# Side-chain replacements in a minibinder against sporulation protein YabP

The target is sporulation protein YabP from Eubacteriales.

Target sequence: MEDKIVNQKGHNIIMQDRQTLSITGVLDVLAFDEENVDVETEMGMLTIKGTELHVNKLNLEKKELEIEGEIESLIYHDGEAFTKKGNSFLGKLFK

Starting binder sequence: SLEESLEELAKGAENGVYDFGLMNRILKENLSEEDRAEFKAILKELKKAESEEEVRELMRRIRRIVGERIFIALAPALYFFYIRRQ

A model of the two together, with the target as the first chain:
């Protein structure tokens, strides 16, 4: 029986043409707008900066996230206090 | 087909899969530009809603704009993000 251990491929990022990011090991998308996407990953908090950013697809079961836009930087930092208030994740996701 | 796309969207939401590209394509192909603009405006109001009655009214407005078939496919994701967090 293959269980969740084999299913854990870790945290990977694939970027195509600085326009598409495919990210694994995603635990949640904490906030986003057209210039910033804050992602909780298995390896820590990740901020993606760019322009015209949007989430194309989020699969929480497979821990996969696809972002499109113009990618400028990816910055990891230690976990910070993050909020689950209504204007963080849901407001940005439906913007 | 539209029916296949709606079923894919609804099944995805049951499994924690939110395909916003597919959702936006469905809306673009089935709503006028004016109705899509109103849909986006209602979503902005949903993030500011403070009561269940406000949410219910806003969801009714969405249903009128997108129609029953599309609303049924969208509603689980909308409720999941708003009701679970409120």
């Amino acid at each position: 029986m293959e269980d969740k251990i084999v299913n854990q491929k870790g945290h990977n990022i694939i970027m195509q043409d600085r326009q598409t990011l495919s990210i694994t090991g995603v635990l949640d998308v904490l906030a986003f707008d057209e210039e910033n996407v804050d992602v909780e990953t298995e390896m820590g908090m990740l901020t993606i900066k760019g322009t015209e950013l949007h989430v194309n697809k989020l699969n929480l079961e497979k821990k996969e996230l696809e972002i499109e836009g113009e990618i400028e930087s990816l910055i990891y930092h230690d976990g910070e206090a993050f909020t689950k208030k209504g204007n963080s994740f849901l407001g940005k996701l439906f913007k | 087909s539209l029916e296949e796309s709606l079923e894919e969207l609804a099944k995805g939401a049951e499994n924690g899969v939110y395909d916003f590209g597919l959702m936006n394509r469905i809306l673009k192909e089935n709503l006028s530009e004016e109705d899509r603009a109103e849909f986006k405006a209602i979503l902005k109001e949903l993030k500011k809603a403070e009561s269940e009655e406000e949410v219910r009214e806003l969801m009714r407005r969405i249903r009128r704009i997108v129609g029953e078939r599309i609303f049924i496919a969208l509603a689980p994701a909308l409720y999941f993000f708003y009701i679970r967090r409120q």

All structures and outcomes described here are computed, and none comes from a measurement.

## Candidate 1: D19G

With D19G, predicted affinity decreases relative to the starting design, which is the first baseline. D19 sits in the binder's strand, where it lies against target K57 and forms a salt bridge with it. With glycine there, the binder can no longer be placed reliably on the target.

Glycine removes the negative charge and makes the backbone more flexible, which tends to destabilize a strand. Either effect could matter, because the neighboring binder residues Y18 and F20 form backbone hydrogen bonds with target L58 and N56, respectively. The baseline keeps D19.

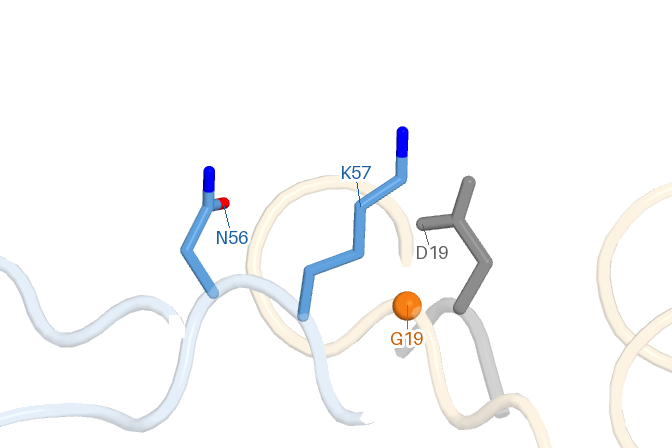
D19G beside target N56 and K57, with the old side chain in gray, the new residue in orange and target residues in blue. These views use one predicted model apiece and draw its polar contacts as dashes; the discussion ignores those that don't recur across predictions.

## Candidate 2: I83D

The replacement I83D increases predicted affinity. I83, in the loop at the binder's C-terminal end, has no consistent contact with the target. Aspartate brushes target K85, G86, N87 and S88, and the binder settles into a different pose.

A small charged side chain plausibly suits this polar stretch better than a hydrophobic one, especially with a lysine nearby. The new contacts are light, however, so the benefit may also come from the repositioning. I83D becomes part of the baseline.

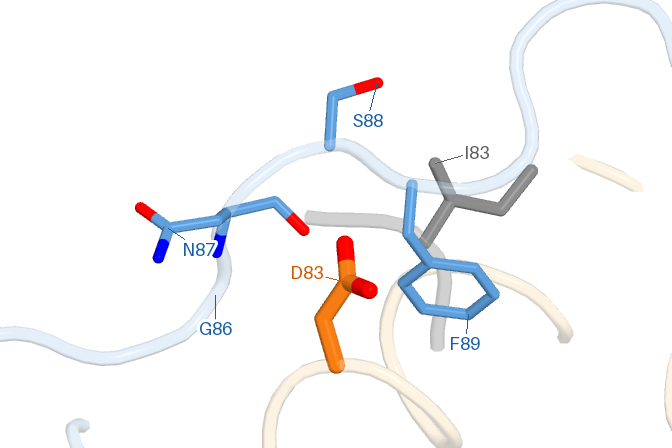
I83D near target G86, N87, S88 and F89, with the old binder overlaid on the new pose.

## Candidate 3: F81Y

F81Y, in binder helix 5, brings an increase in predicted affinity. The old phenylalanine and the new tyrosine both rest against target F32, so the aromatic contact is preserved.

Tyrosine adds a hydroxyl group, which can suit a ring partly exposed to water. No new hydrogen bond to the target appears, though, and the contacts do not explain the gain. Y81 is carried forward.

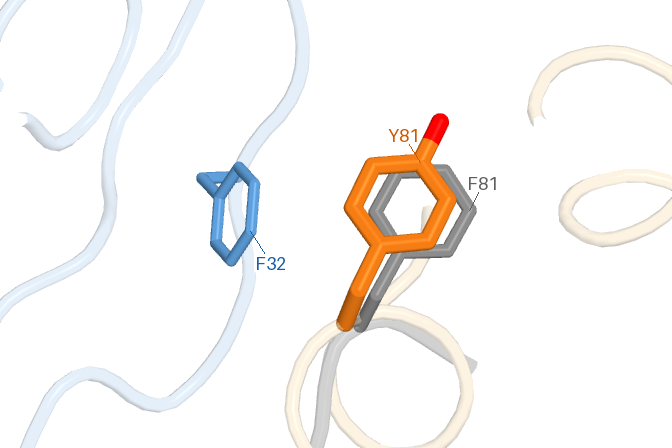
F81Y next to target F32.

## Candidate 4: K47Y

K47Y causes a large decrease in predicted affinity. In the baseline, K47 extends from binder helix 3 and just reaches target D33 and E34. The tyrosine variant yields no dependable model of the complex.

Both of those target residues are acidic, so even a loosely placed positive charge may be useful. Tyrosine gives up that charge and puts a bulky ring in place of a flexible chain, which may be hard to accommodate. The replacement is discarded.

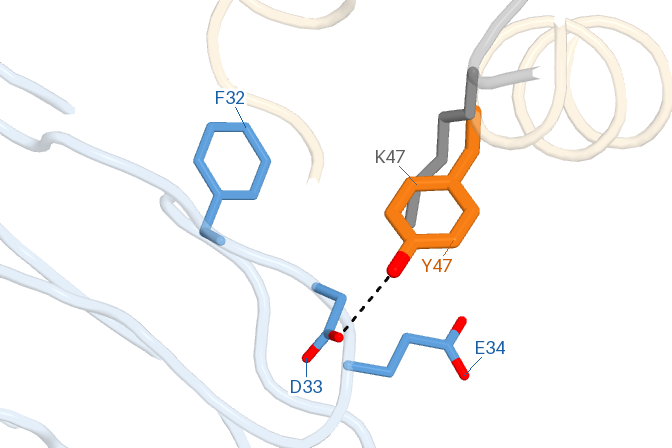
K47Y with target F32, D33 and E34.

## Candidate 5: F80S

When F80S is introduced, predicted affinity decreases sharply. F80, in binder helix 5, presses against L58 on a target strand. With serine, no trustworthy binding pose emerges.

A phenyl ring against a leucine shields nonpolar surface from water, and serine is too small and polar to do the same. The likely cost is the loss of a hydrophobic anchor. F80 stays in the baseline.

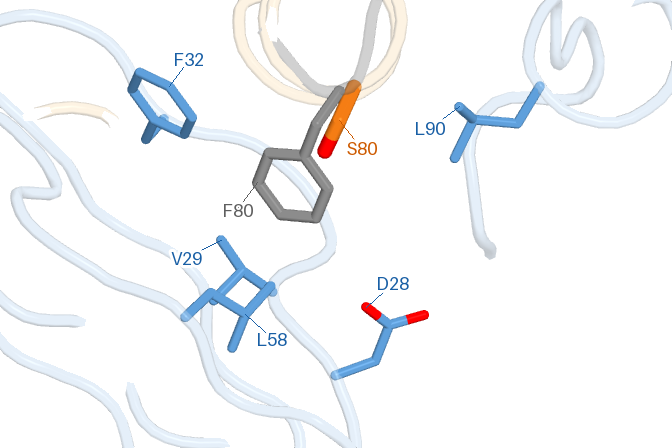
F80S among target D28, V29, F32, L58 and L90.

## Candidate 6: K47R

For K47R, predicted affinity increases. Where lysine only grazes target D33 and E34, arginine lies against target F32 and donates a hydrogen bond to its backbone.

Arginine keeps the positive charge near the acidic residues while adding reach and a flat group rich in hydrogen-bond donors. Read alongside K47Y, this suggests that the site rewards a long, positively charged side chain and that bulk alone does not help. R47 joins the baseline.

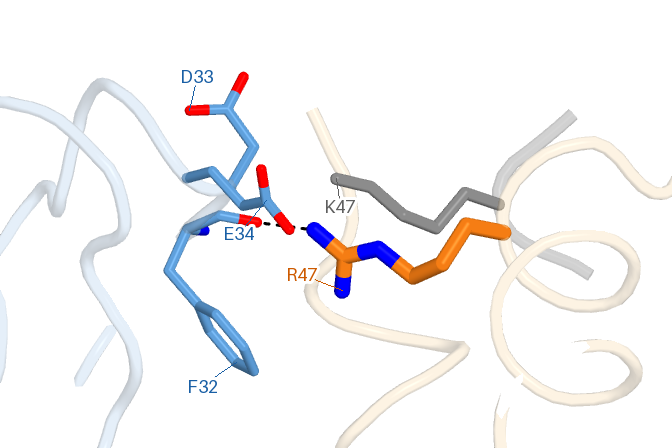
K47R with target F32, D33 and E34.

## Candidate 7: R69K

R69K leaves predicted affinity essentially unchanged. Neither arginine nor lysine at this position in binder helix 5 holds a contact with the target.

The choice between these two residues matters at binder position 47, where the target is within reach. Here it preserves the charge and has no interface contact to alter. The baseline retains R69.

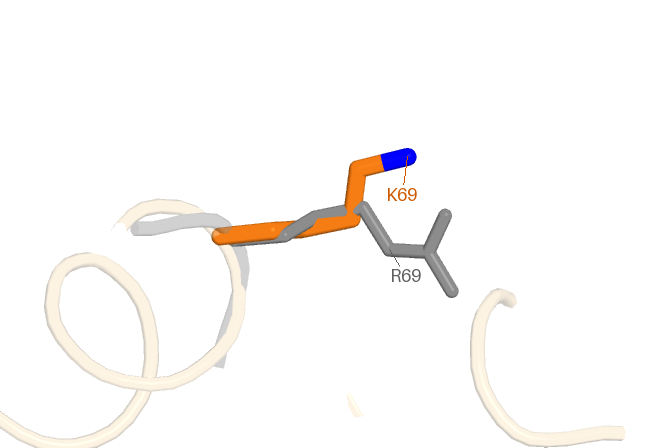
R69K, with no target residue near enough to show.

## Candidate 8: G12E+E33P+F71L

Together, G12E+E33P+F71L produce a steep decrease in predicted affinity. None of the original residues has a stable target contact. Afterward, E12 in binder helix 1 skims target K57, P33 in helix 3 remains out of contact, and L71 in helix 5 leans on target F94.

The effects spread further. Binder Y18 gains contact with target L58, binder A75 meets target F94, and binder Y79 forms a hydrogen bond to the backbone of target N87. Meanwhile, binder G21 loses a hydrogen bond to target N56, and binder R47 stops resting on target F32.

New contacts evidently do not guarantee a better design. The losses may outweigh them, or the binder's fold may be strained, but this candidate cannot single out a responsible replacement. The combination is set aside.

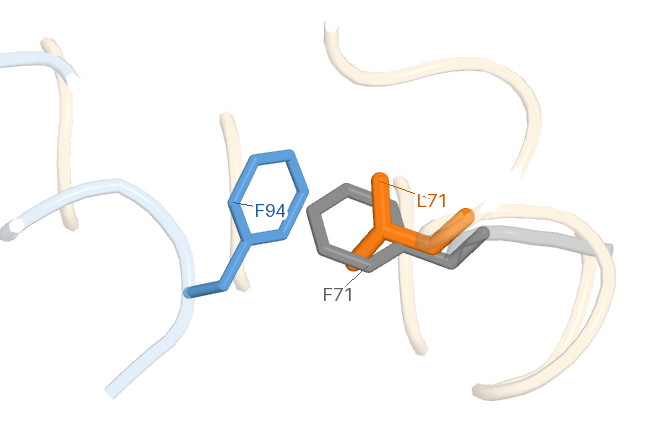
F71L near target F94, with the old binder overlaid on the new pose.

## Candidate 9: S5K

With S5K, predicted affinity holds about steady. S5 lies in binder helix 1 and does not engage the target, and the longer lysine finds no partner there either. An added charge apparently does little at this distance from the interface. S5 is retained.

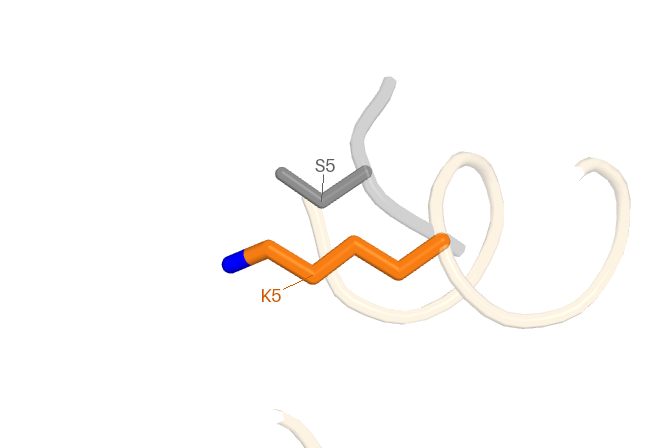
S5K, with no target residue close enough to draw.

## Candidate 10: E33P

E33P on its own makes no appreciable difference to predicted affinity. This position in binder helix 3 has no persistent target contact with either side chain.

Proline often disrupts helices, but it is commonly tolerated near their beginnings, which may be the case here. E33P alone therefore does not reproduce the loss seen in candidate 8. The baseline stays as it is.

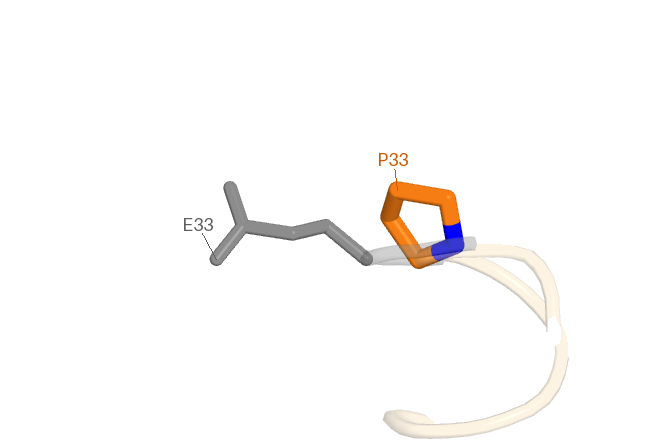
E33P, with no target residue in drawing range.

## Candidate 11: A77F

After A77F, predicted affinity is about the same. Neither alanine nor the much larger phenylalanine at this site in binder helix 5 makes lasting contact with the target.

Elsewhere, binder Y18 comes to lie against target L58, while binder R47 loses its close fit with target F32. These indirect changes may offset one another. The candidate does not replace the baseline.

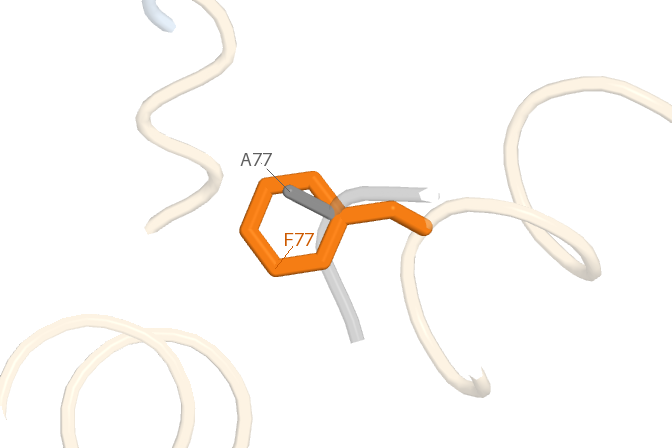
A77F, with no target residue near enough to appear.

## Candidate 12: R84M

R84M greatly decreases predicted affinity. In the baseline, R84 in the binder's terminal loop forms a salt bridge with target D28 and a hydrogen bond to the backbone of target V29. It also lies along target L30 and F32, with a backbone hydrogen bond to the latter. Once methionine takes its place, the binding pose becomes uncertain.

Methionine is long and flexible, but its side chain has no charge and cannot donate hydrogen bonds. This suggests that the charged tip of arginine is what secures the loop to the target strand. R84 is kept.

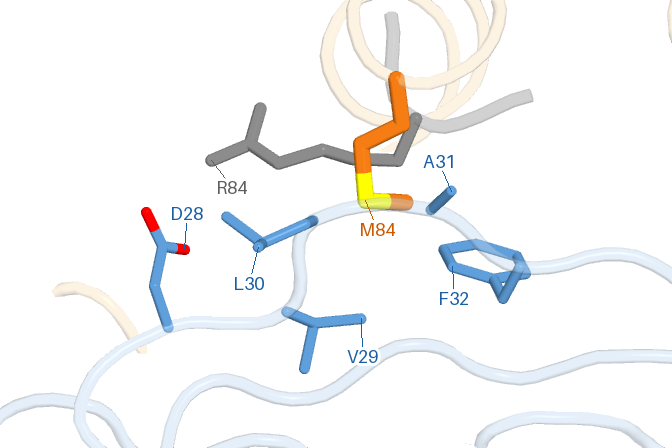
R84M alongside target D28, V29, L30, A31 and F32.

## Candidate 13: E33P+F71L+A77F

The combination E33P+F71L+A77F increases predicted affinity. None of these binder positions has a settled target contact before or after, yet the pose changes. Binder Y18 now nestles against target L58 and L60, and binder L46 reaches target F94. In exchange, binder V17 leaves target N59, and binder D19 gives up its contact with target K57, including the salt bridge.

The benefit seems indirect, perhaps arising from how the binder's helices fit together. E33P and A77F are each neutral alone, and F71L has no separate test, so the credit belongs to the set. Comparison with candidate 8 casts suspicion on G12E, although that candidate also lacks A77F. All three replacements enter the baseline.

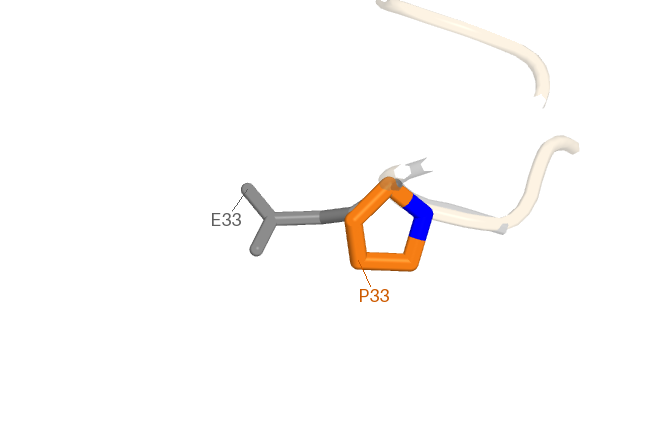
E33P, with the old binder overlaid on the new pose and no target residue close enough to show.

## Candidate 14: Y81F

Y81F, the reversal of an earlier replacement, leaves predicted affinity roughly level. Either ring at binder position 81 sits against target F32.

The advantage of tyrosine in candidate 3 is not evident in this baseline, so the value of its hydroxyl may depend on the surrounding sequence and pose. The constant feature is the aromatic contact. Y81 remains.

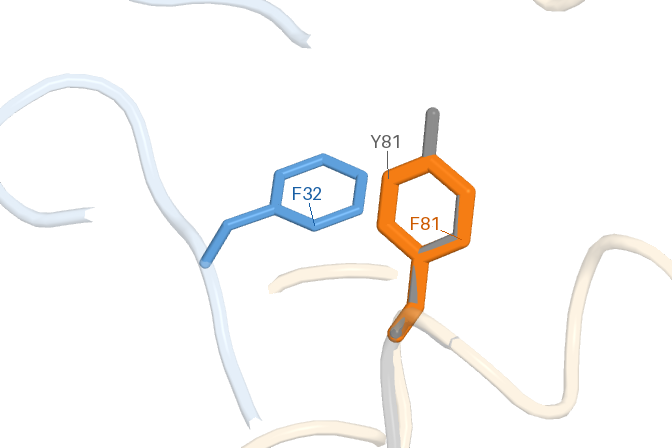
Y81F next to target F32.

## Candidate 15: L78Y

A decrease in predicted affinity is the result of L78Y. L78, in binder helix 5, fits against target F94, and tyrosine touches both that residue and target L90. Around it, binder L46, V55 and Y79 all lose contact with target F94.

There are gains too: binder L71 meets target F94, binder D19 returns to target K57, and binder Y79 hydrogen-bonds to the backbone of target G91. These apparently do not compensate. The larger ring probably disturbs the hydrophobic cluster around target F94, and the baseline keeps L78.

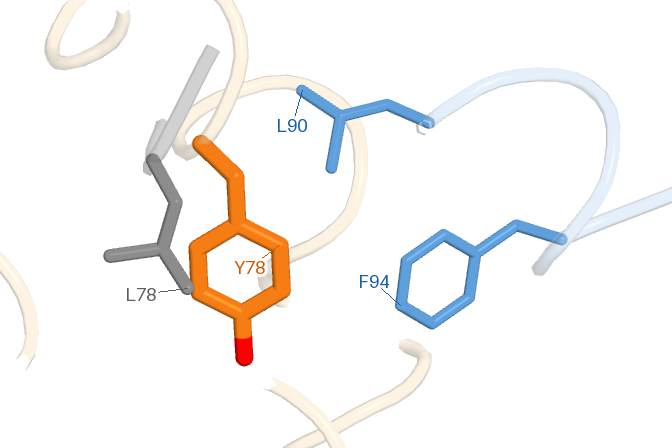
L78Y with target L90 and F94.

## Candidate 16: E52Q

With E52Q, predicted affinity decreases. Both glutamate and glutamine at this position in binder helix 4 lie against target F89. The only contact lost is elsewhere, between binder Q86 and target T83.

The replacement preserves size and removes a negative charge, which might weaken a longer-range attraction to the target's lysine-rich C-terminal region. The local contacts themselves offer no explanation. E52 stays.

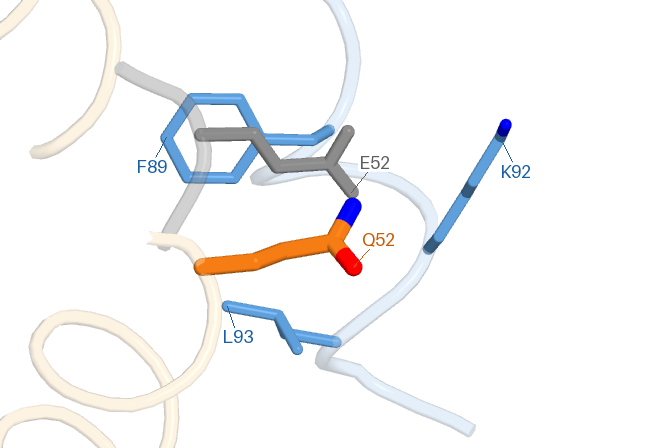
E52Q near target F89, K92 and L93.

## Candidate 17: L78S

L78S decreases predicted affinity. Serine still touches target F94, as leucine does, but binder L46, V55 and Y79 lose their hold on that ring. Binder V55 meets target L90 instead, and binder V17 and D19 regain contact with target N59 and K57, respectively.

A larger and a smaller side chain at binder position 78 thus cost the same contacts with target F94. Both are also more polar than leucine, which suggests that its size and hydrophobicity help keep the cluster together. L78 is retained.

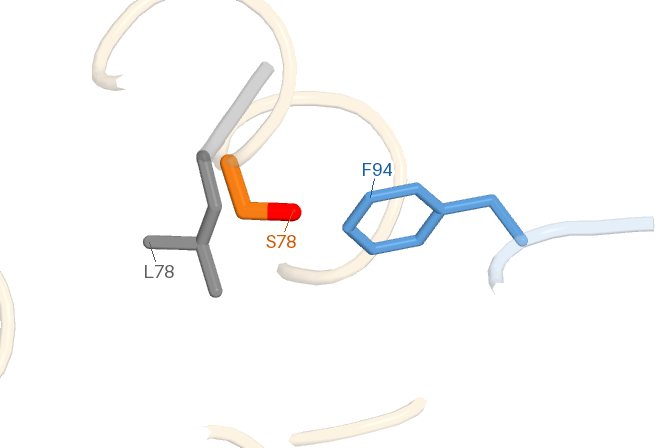
L78S beside target F94.

## The final design

The best design overall is candidate 13, which carries E33P+K47R+F71L+A77F+F81Y+I83D relative to the start. Its predicted affinity is far higher than that of the starting binder, and its interface is modelled with confidence.

Final binder sequence: SLEESLEELAKGAENGVYDFGLMNRILKENLSPEDRAEFKAILKELRKAESEEEVRELMRRIRRIVGERILIALAPFLYFYYDRRQ

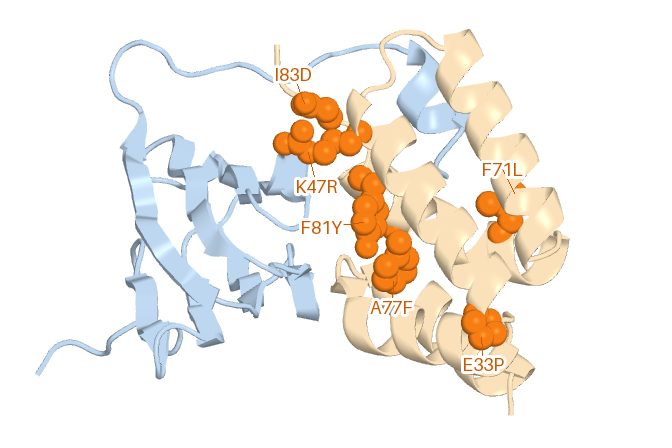
The whole final complex, with the target in pale blue, the binder in pale orange and the side chains that differ from the start as orange spheres.

## What this target wants from a binder

Along the acidic target stretch from D28 to D38, the predictions favor arginine. In the final model, binder R84 pairs with target D28, binder R47 with target D33, and binder R85 with target D38. R84 and R47 also hydrogen-bond to the target backbone, while R85 is untested. Nearby, aspartate is preferred to isoleucine at binder position 83.

The predictions also favor well-fitted hydrophobic contacts. Binder F80 supplies a ring for target L58, and either tyrosine or phenylalanine at binder position 81 serves target F32 in the final setting. Target F94 is surrounded by binder L46, V55, M59, A75, L78, Y79 and Y82, with leucine the best of the residues tried at position 78. Beside target F89, glutamate is favored over glutamine at binder position 52.

Backbone hydrogen bonds join binder G16, Y18, F20 and G21 to target N56, L58 and L60. Glycine at binder position 19 is disfavored in the starting design, although the final model does without the D19 salt bridge.

The predictions argue against removing the positive charge at binder positions 47 and 84, trading F80 for a small polar residue, or making position 78 much larger or smaller. Single replacements away from the interface change little, but a combination of them can shift the pose and increase predicted affinity, so it needs to be judged as a whole.